# Interface mutations in a minibinder designed against allophanate hydrolase

The starting design is a helical minibinder of 92 residues, modelled with its second helix lying across the strands of its target, allophanate hydrolase from Methylococcaceae. All structures and outcomes described here are computed predictions, plausible but untested by experiment.

Target sequence: MDKSSTCTPFSLSPEMIQNNDSGWQQLRVGVSLRILFQDAHSAYSVGLIRYEPGASVPLHLHVGDEHIYVLSGSQKDERGLYPAGSYIYNPEGSQHSVSSEDGCTVLVHWHKPVQFIAD

Starting design: MSELLRMAKRLDRTVERFDRRLDRQLAKGNKKFEAEFDYFEMQSIQMLFLLKELFKQNPDIPNAEEFLKLLEETRKIYESALERFLAYQRRQ

Backbone model:
Amino acid sequence: MDKSSTCTPFSLSPEMIQNNDSGWQQLRVGVSLRILFQDAHSAYSVGLIRYEPGASVPLHLHVGDEHIYVLSGSQKDERGLYPAGSYIYNPEGSQHSVSSEDGCTVLVHWHKPVQFIAD
Amino acid sequence: MSELLRMAKRLDRTVERFDRRLDRQLAKGNKKFEAEFDYFEMQSIQMLFLLKELFKQNPDIPNAEEFLKLLEETRKIYESALERFLAYQRRQ
Repeated sequence: MDKSSTCTPFSLSPEMIQNNDSGWQQLRVGVSLRILFQDAHSAYSVGLIRYEPGASVPLHLHVGDEHIYVLSGSQKDERGLYPAGSYIYNPEGSQHSVSSEDGCTVLVHWHKPVQFIAD
Repeated sequence: MSELLRMAKRLDRTVERFDRRLDRQLAKGNKKFEAEFDYFEMQSIQMLFLLKELFKQNPDIPNAEEFLKLLEETRKIYESALERFLAYQRRQ
């Protein structure tokens, strides 16, 4: 782990997460991403994904380990329905399709290769 | 050439490659390419975020003007590609 002074503590309130500001980037119709943290020396990143009611993401391949915590609403895939409070682990190489009938917001940790490591 | 500029050039080449293929592959209905767009999208958002954060930490790089110009150019190409992909999805 890089121990330089580049790591600054931060926090987000529920109000800041609900804020519909320019920090949200669209991924798909009705699906948005907000990056919270990106490590400078690895592929590790943390972000929020928000689904509007009825939104979905088609079958996709996880290119690295993915850890999901459902913050609000519910998320569904081929394995089941995941209400708020659920933890979901998607290992590298796994695939699924995701939908959210009533909408949801999830916290995601991604571990995948990134070759932009500062020497 | 600074490390940030090298990273920005690599991202730009990737984004330009996808941009050049996008309209043709969508017109063909290439479902494999549509799936590849998910990976391209995530990598692009993550790398654009990272490069901006690294520049904030060290704005006095030797090629700062060139880096900022390239990053903005890359961002515009990416956003145009995303906009066309989203329009395609709405028609499905």

Along helix 2, the binder's D38 and E41 form salt bridges with target R28. Binder M42, I45 and F49 cover a largely hydrophobic surface that includes target L27, L33, I35, F37 and W110, while binder Q46 hydrogen-bonds to target S45. Further on, binder L50 meets target Q38 and A40, and binder Q57 reaches target T6. Helix 3 contributes L86, which rests against target Q26 and R28.

Every mutation is in the binder. Each variant is compared with the parent sequence, meaning the best design up to that point.

## 1. F49R

F49R comes out behind in the prediction. The parent's phenylalanine lies against target I35, F37 and Q38, whereas the arginine variant cannot be placed reliably. A flexible, charged side chain is probably a poor substitute for an aromatic ring on this mostly nonpolar patch.

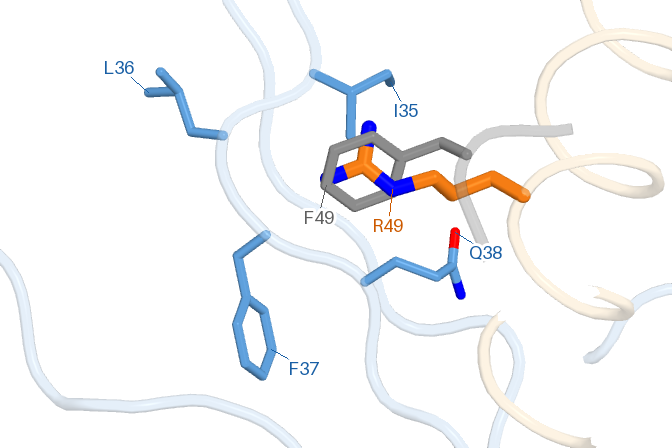
F49R near target I35, L36, F37 and Q38, with the old side chain in gray, the new one in orange and target residues in blue. These views use one predicted model apiece and draw its polar contacts as dashes; some don't hold up in repeat predictions, and the text doesn't count them.

## 2. L11V+Q43M+L86P

Together, L11V+Q43M+L86P fall far behind in the prediction. Of the original residues, only L86 makes steady contact, with target Q26 and R28, and the variant has no dependable docked position. Proline could both remove that packing and distort helix 3, although its effect cannot be separated from the others.

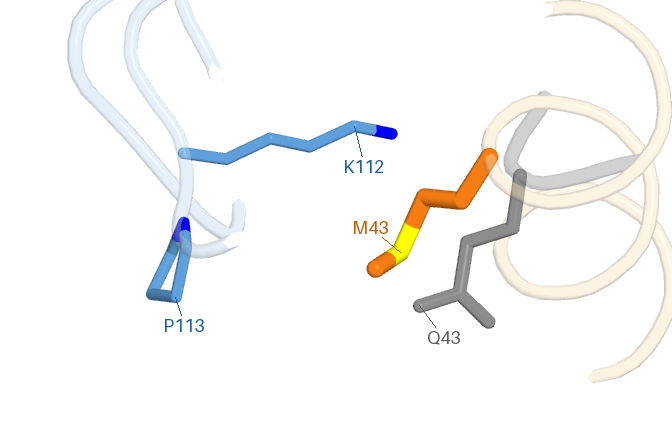
Q43M beside target K112 and P113, with the variant overlaid on the parent's pose.

## 3. L50R

The prediction puts L50R level with the parent sequence, which is retained. Arginine preserves leucine's contacts with target Q38 and A40 and adds a hydrogen bond to the A40 backbone, while binder M42 gains target P113. Its long aliphatic stem plausibly stands in for leucine, but the extra contacts bring no evident advantage.

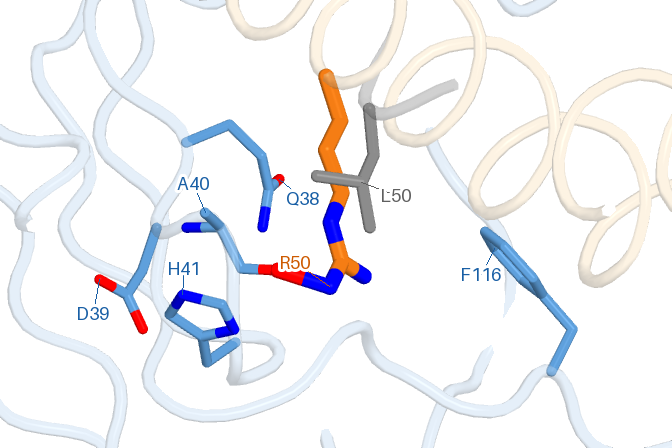
L50R among target Q38, D39, A40 and H41.

## 4. Q89W

With Q89W, the design comes out far behind. The glutamine only grazes target R28 and V29, and no reliable complex is predicted with tryptophan. The bulky indole may be hard to accommodate at this edge of the interface.

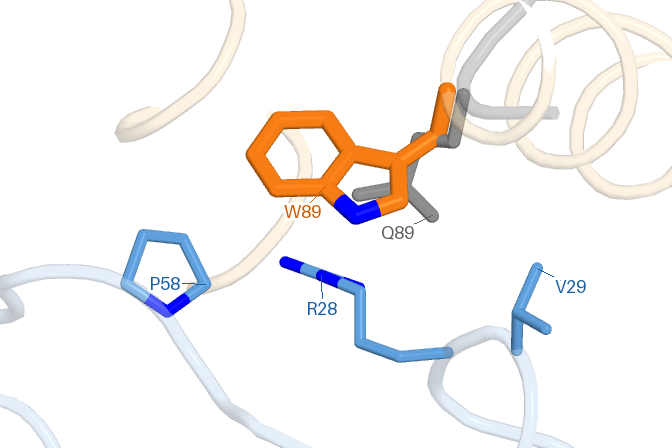
Q89W near target R28, V29 and P58, superimposed on the parent's pose.

## 5. L50D

L50D lands far behind in the prediction. Leucine's packing against target Q38 and A40 gives way to an uncertain placement of the binder. Since arginine is tolerated here, charge as such is an unlikely cause. Aspartate may be too short to pack, or may be repelled by nearby target D39.

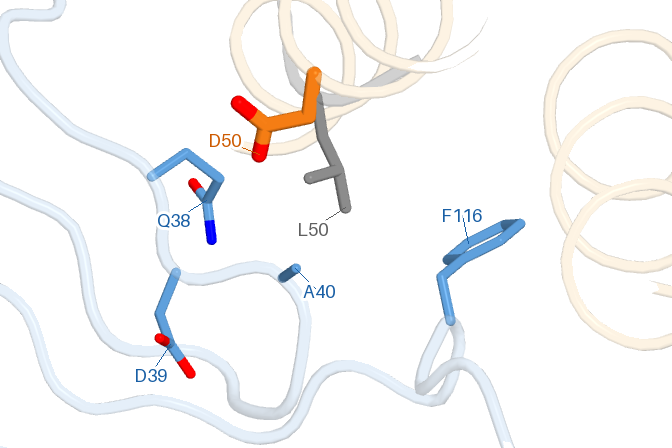
L50D overlaid on the parent's pose, beside target Q38, D39 and A40.

## 6. E41R+L50F+F85D

The combination E41R+L50F+F85D also comes out far behind, with no trustworthy binding geometry. E41R replaces a salt-bridge partner of target R28 with a like charge, and L50F enlarges the side chain beside target Q38 and A40. Binder F85 has no steady target contact, so aspartate there might disturb the binder's own fold. Any of these could contribute.

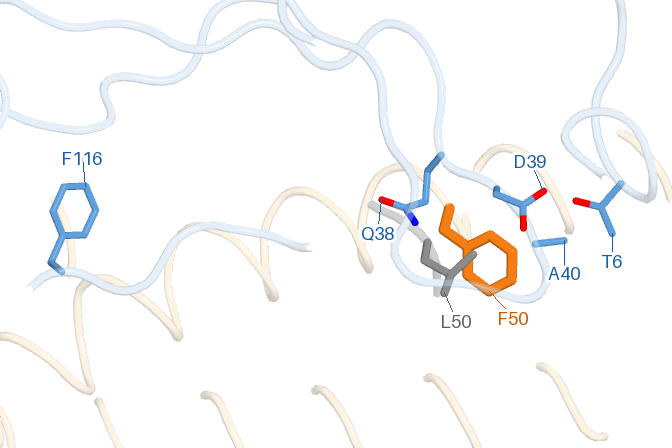
L50F with target Q38, D39 and A40 nearby.

## 7. L54P

L54P leaves the design far behind the parent sequence. Binder L54 makes no consistent target contact, yet the variant cannot be docked with confidence. The likely explanation lies in the backbone: proline lacks an amide hydrogen and could bend helix 2, which carries most of the interface.

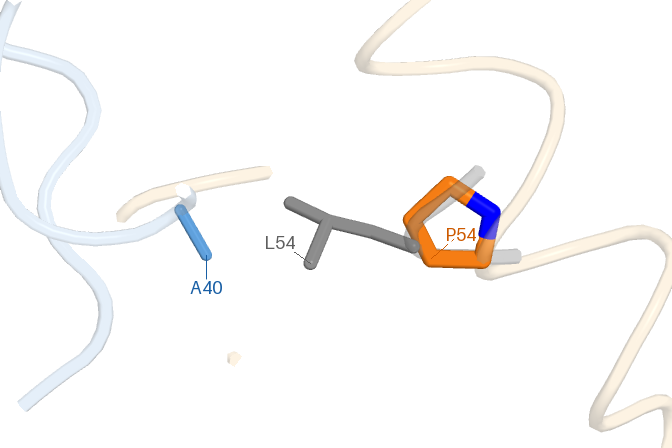
L54P near target A40, with the variant placed on the parent's pose.

## 8. E41N

E41N comes out far ahead in the prediction and becomes the parent sequence. Glutamate lay against target L27 and paired with R28; asparagine instead hydrogen-bonds to the backbone of target Q26 and L27. Its short, neutral amide can both donate and accept hydrogen bonds, which appears to suit this strand.

The surrounding contacts shift too. Binder A35 gains target F116, binder Y39 gains target V114, and binder M42 exchanges target L27 and L33 for P113. Closer engagement of that target loop may be part of the benefit.

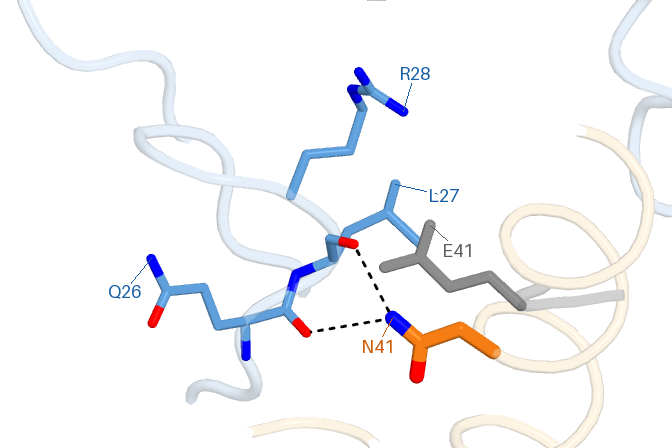
E41N alongside target Q26, L27 and R28.

## 9. L86E

Against the new parent, L86E falls far behind. Leucine covers target Q26, R28 and V29, but glutamate keeps only Q26 and forms no salt bridge with R28. A new contact between binder Q89 and target V29 does not compensate, suggesting that position 86 depends on nonpolar packing.

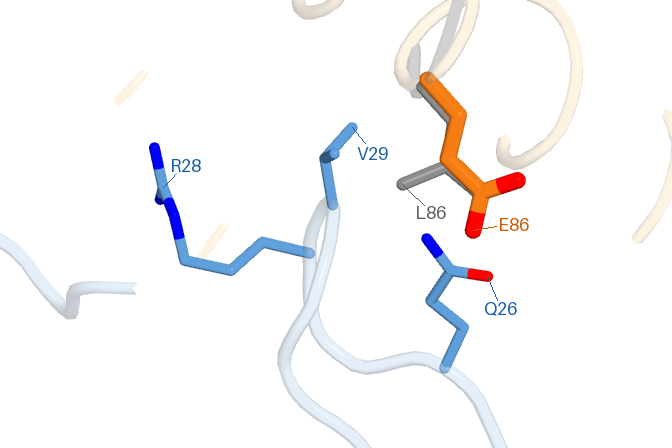
L86E facing target Q26, R28 and V29.

## 10. A35Q+Y39M+I45W

The prediction places A35Q+Y39M+I45W far behind. In the parent, binder A35 sits against target F116 and A118, and binder Y39 against target P113, V114 and Q115; both replacements only skim the target. Binder W45 keeps target Q25 and L33 but trades L27 for I35.

Although binder Y78 gains a hydrogen bond to target Q25, binder N41 loses its bond to target Q26, and binder M42 and F49 lose target P113 and F37, respectively. The mutations may jointly unseat helix 2, with no single one shown to be responsible.

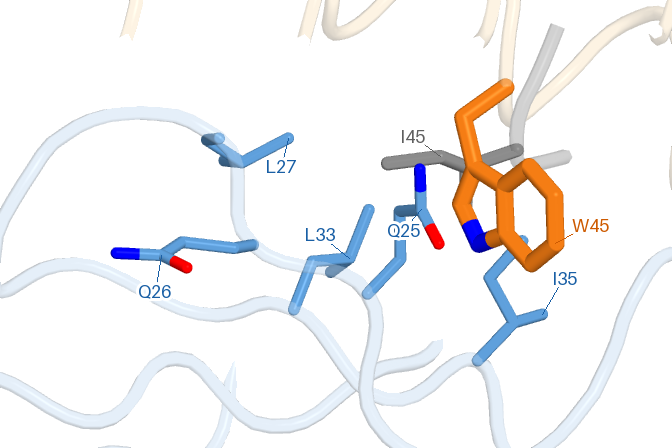
I45W among target Q25, L27, L33 and I35.

## 11. Q43E

Q43E comes out about even and is not carried forward. Glutamine's faint contact with target P113 disappears, while binder M42 regains target L27. Position 43 seems peripheral enough to accept a negative charge.

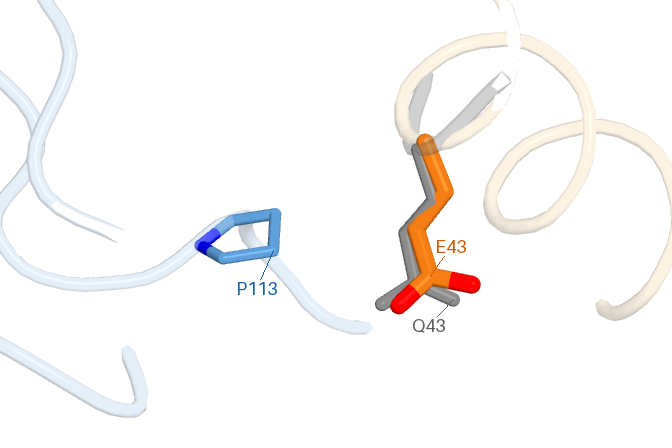
Q43E near target P113.

## 12. D38N

D38N puts the design behind in the prediction. Asparagine retains the contact with target F116, but the salt bridge to target R28 becomes a hydrogen bond, and binder R90 loses target V29. Because the two side chains are similar in shape, the result points to the value of a negative charge opposite R28.

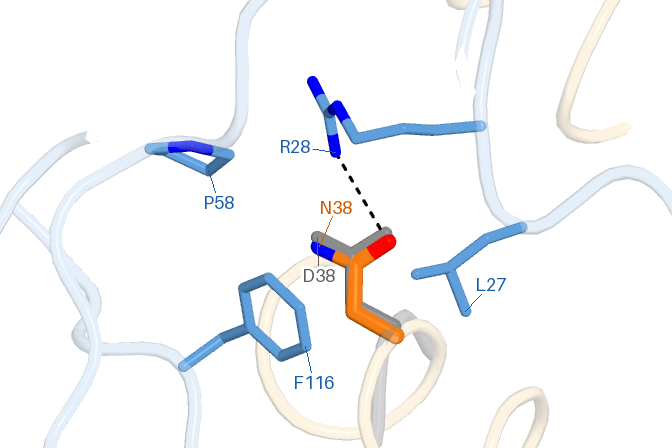
D38N with target L27, R28, P58 and F116.

## 13. Q46K+Q57A+N63D

The variant Q46K+Q57A+N63D comes out behind. In the current parent, binder Q46 rests on target I35 and Q38; lysine contacts I35, S45 and W110 and hydrogen-bonds to S45. Binder position 57 only brushes the target's N-terminal loop before and after, and position 63 has no steady contact. Binder M42 swaps target P113 for L27. These contacts do not identify the source of the setback.

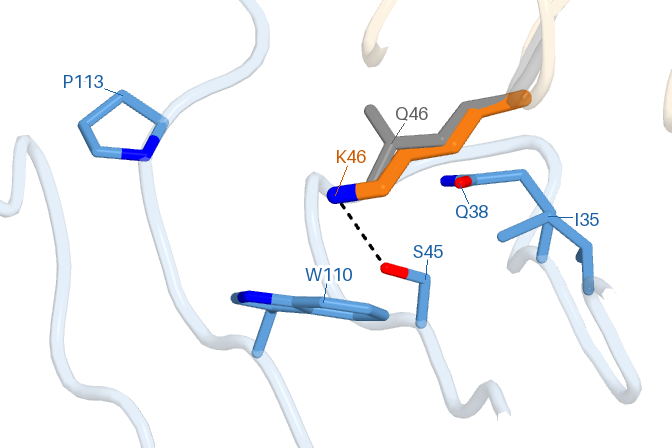
Q46K among target I35, Q38, S45 and W110.

## 14. N41V+Q46K+L54Q

N41V+Q46K+L54Q likewise ends up behind the parent sequence. Valine touches target L27, but its side chain cannot reproduce asparagine's hydrogen bonds to the backbone. Binder K46 meets target I35 and W110, here without bonding to S45, and position 54 remains in marginal contact with target A40. Losing the backbone bonds is a plausible cause, though this variant does not isolate it.

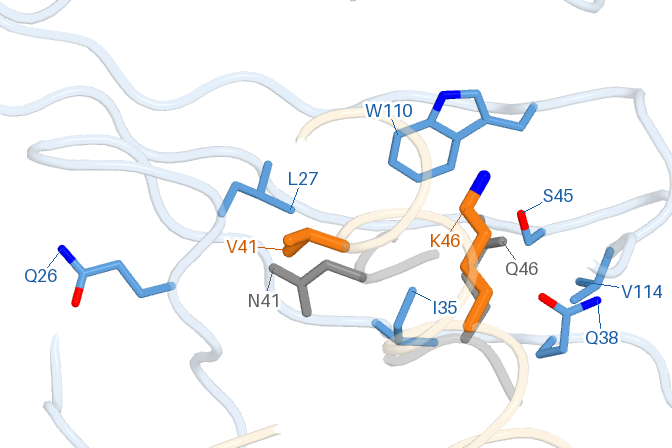
Q46K and N41V with target Q26, L27, I35, S45 and W110.

## 15. F49Y+L50V+L86A

In the prediction, F49Y+L50V+L86A drops far behind, and its position on the target is unresolved. The ring lying along target I35 to Q38 acquires a hydroxyl, while both leucines become smaller. Reduced packing near target A40 and V29 could matter, as could valine's low helix propensity, but the individual effects are unknown.

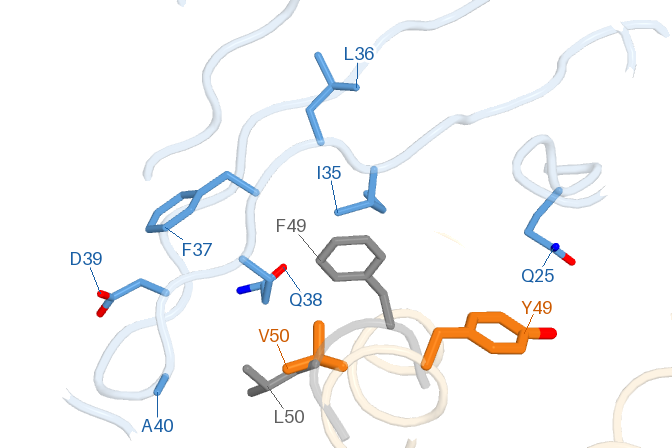
F49Y and L50V superimposed on the parent's pose, along target I35 to A40.

## 16. L54Q+N58E+L82R

L54Q+N58E+L82R comes out ahead, and all three mutations enter the parent sequence. Where binder L82 scarcely reached target Q26, the longer arginine hydrogen-bonds to target Q25. Binder Q54 still only grazes target A40, loop position 58 has no steady contact in either form, and binder M42 recovers target L27. The new hydrogen bond is the most visible explanation, but the gain belongs to the set.

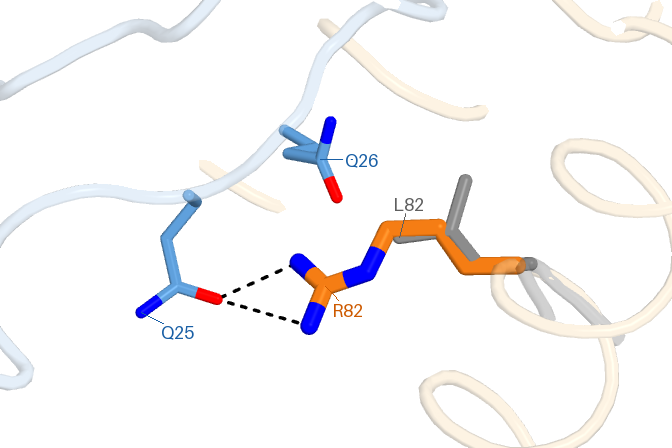
L82R beside target Q25 and Q26.

## 17. Q46K

On its own, Q46K moves ahead in the prediction and is kept. Lysine retains glutamine's contact with target I35, gives up Q38, and adds W110 and a hydrogen bond to S45. Target P113 gains contact with binder Q43 and loses it with binder M42.

Lysine's methylene chain probably suits the nonpolar surface while its amine reaches the serine. The setbacks in variants 13 and 14 may therefore reflect the accompanying mutations or the different parent.

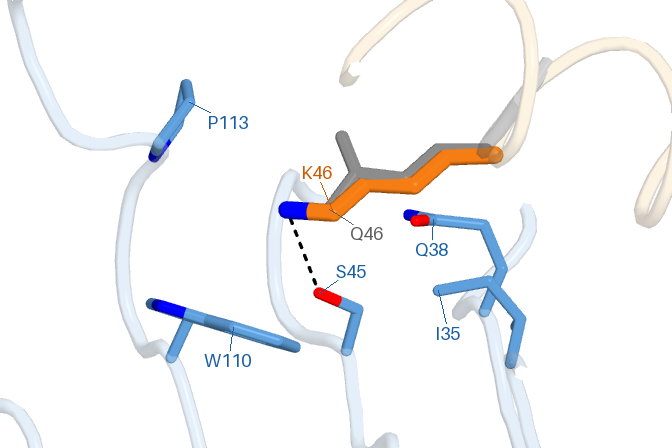
Q46K with target I35, S45, W110 and P113.

## 18. F49W

F49W is roughly tied with the parent sequence, so phenylalanine stays. Tryptophan covers the same target residues, I35, L36, F37 and Q38, and binder K46 picks up target Q38. The patch apparently accepts a larger ring without rewarding it.

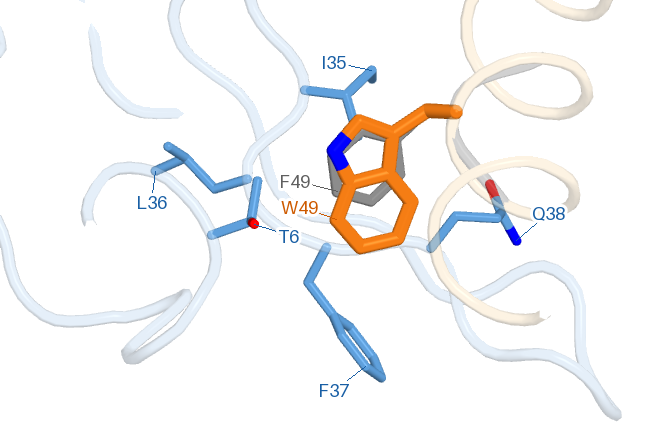
F49W against target I35, L36, F37 and Q38.

## 19. N41F+M42Y+Q57S

N41F+M42Y+Q57S comes out far behind in the prediction. Phenylalanine keeps contact with target L27 but forfeits the backbone hydrogen bonds. Tyrosine shifts from target L27 to L33 and adds a hydrogen bond to W110, while serine loses a slight contact with target S5 and T6. As in variant 14, removal of binder N41 accompanies a setback, although crowding by adjacent aromatic rings could also contribute.

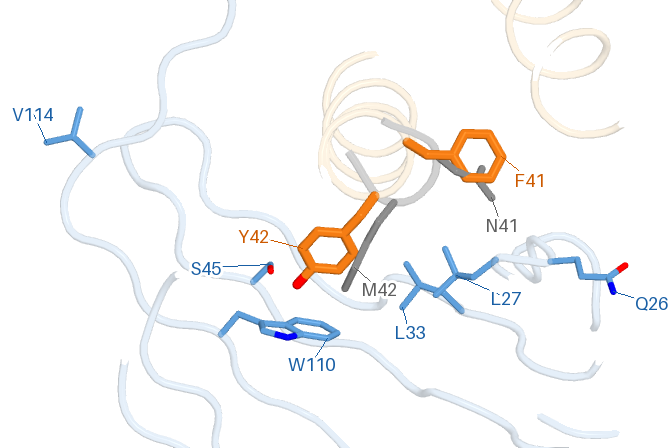
M42Y and N41F among target Q26, L27, L33 and W110.

## What the target favors in a binder

The best design is variant 17, which carries E41N+Q46K+L54Q+N58E+L82R. It comes out far ahead of the starting design, with a confidently predicted interface.

Final design: MSELLRMAKRLDRTVERFDRRLDRQLAKGNKKFEAEFDYFNMQSIKMLFLLKEQFKQEPDIPNAEEFLKLLEETRKIYESARERFLAYQRRQ

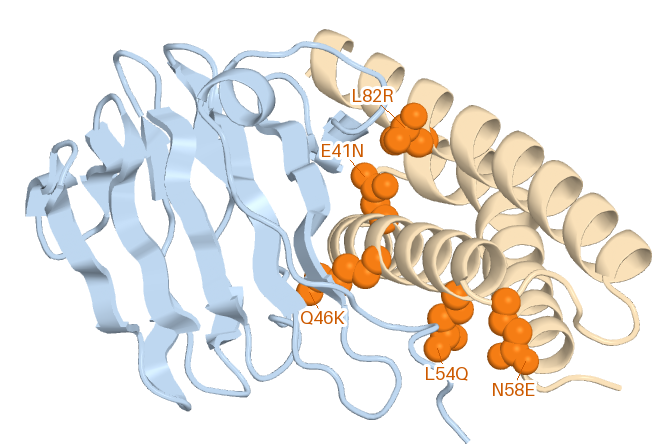
The final complex, with the target in pale blue, the binder in pale orange and side chains that differ from the start as orange spheres.

The predictions favor an intact helix 2 with well-placed polar groups. Asparagine at binder position 41 bonds to the backbone of target Q26 and L27 and gives the largest gain from a single mutation. Position 38 favors a negative charge opposite target R28, and position 46 favors lysine, which spans target I35 and W110 to reach S45.

Nonpolar packing surrounds these groups. Binder M42 and I45 together cover target L27, L33 and W110, while binder A35 and Y39 meet the target loop from P113 to A118, although none of these was mutated alone. Binder position 49 accepts phenylalanine or tryptophan, and position 50 leucine or arginine. On helix 3, leucine is favored at 86, and arginine at 82 may help by reaching target Q25.

The predictions argue against proline in the interface helices, acidic residues at binder positions 50 and 86, arginine at 49 and tryptophan at 89. Additional contacts alone do not reliably improve a design: the favored variants preserve the nonpolar packing, the salt bridge to target R28 and the backbone hydrogen bonds together.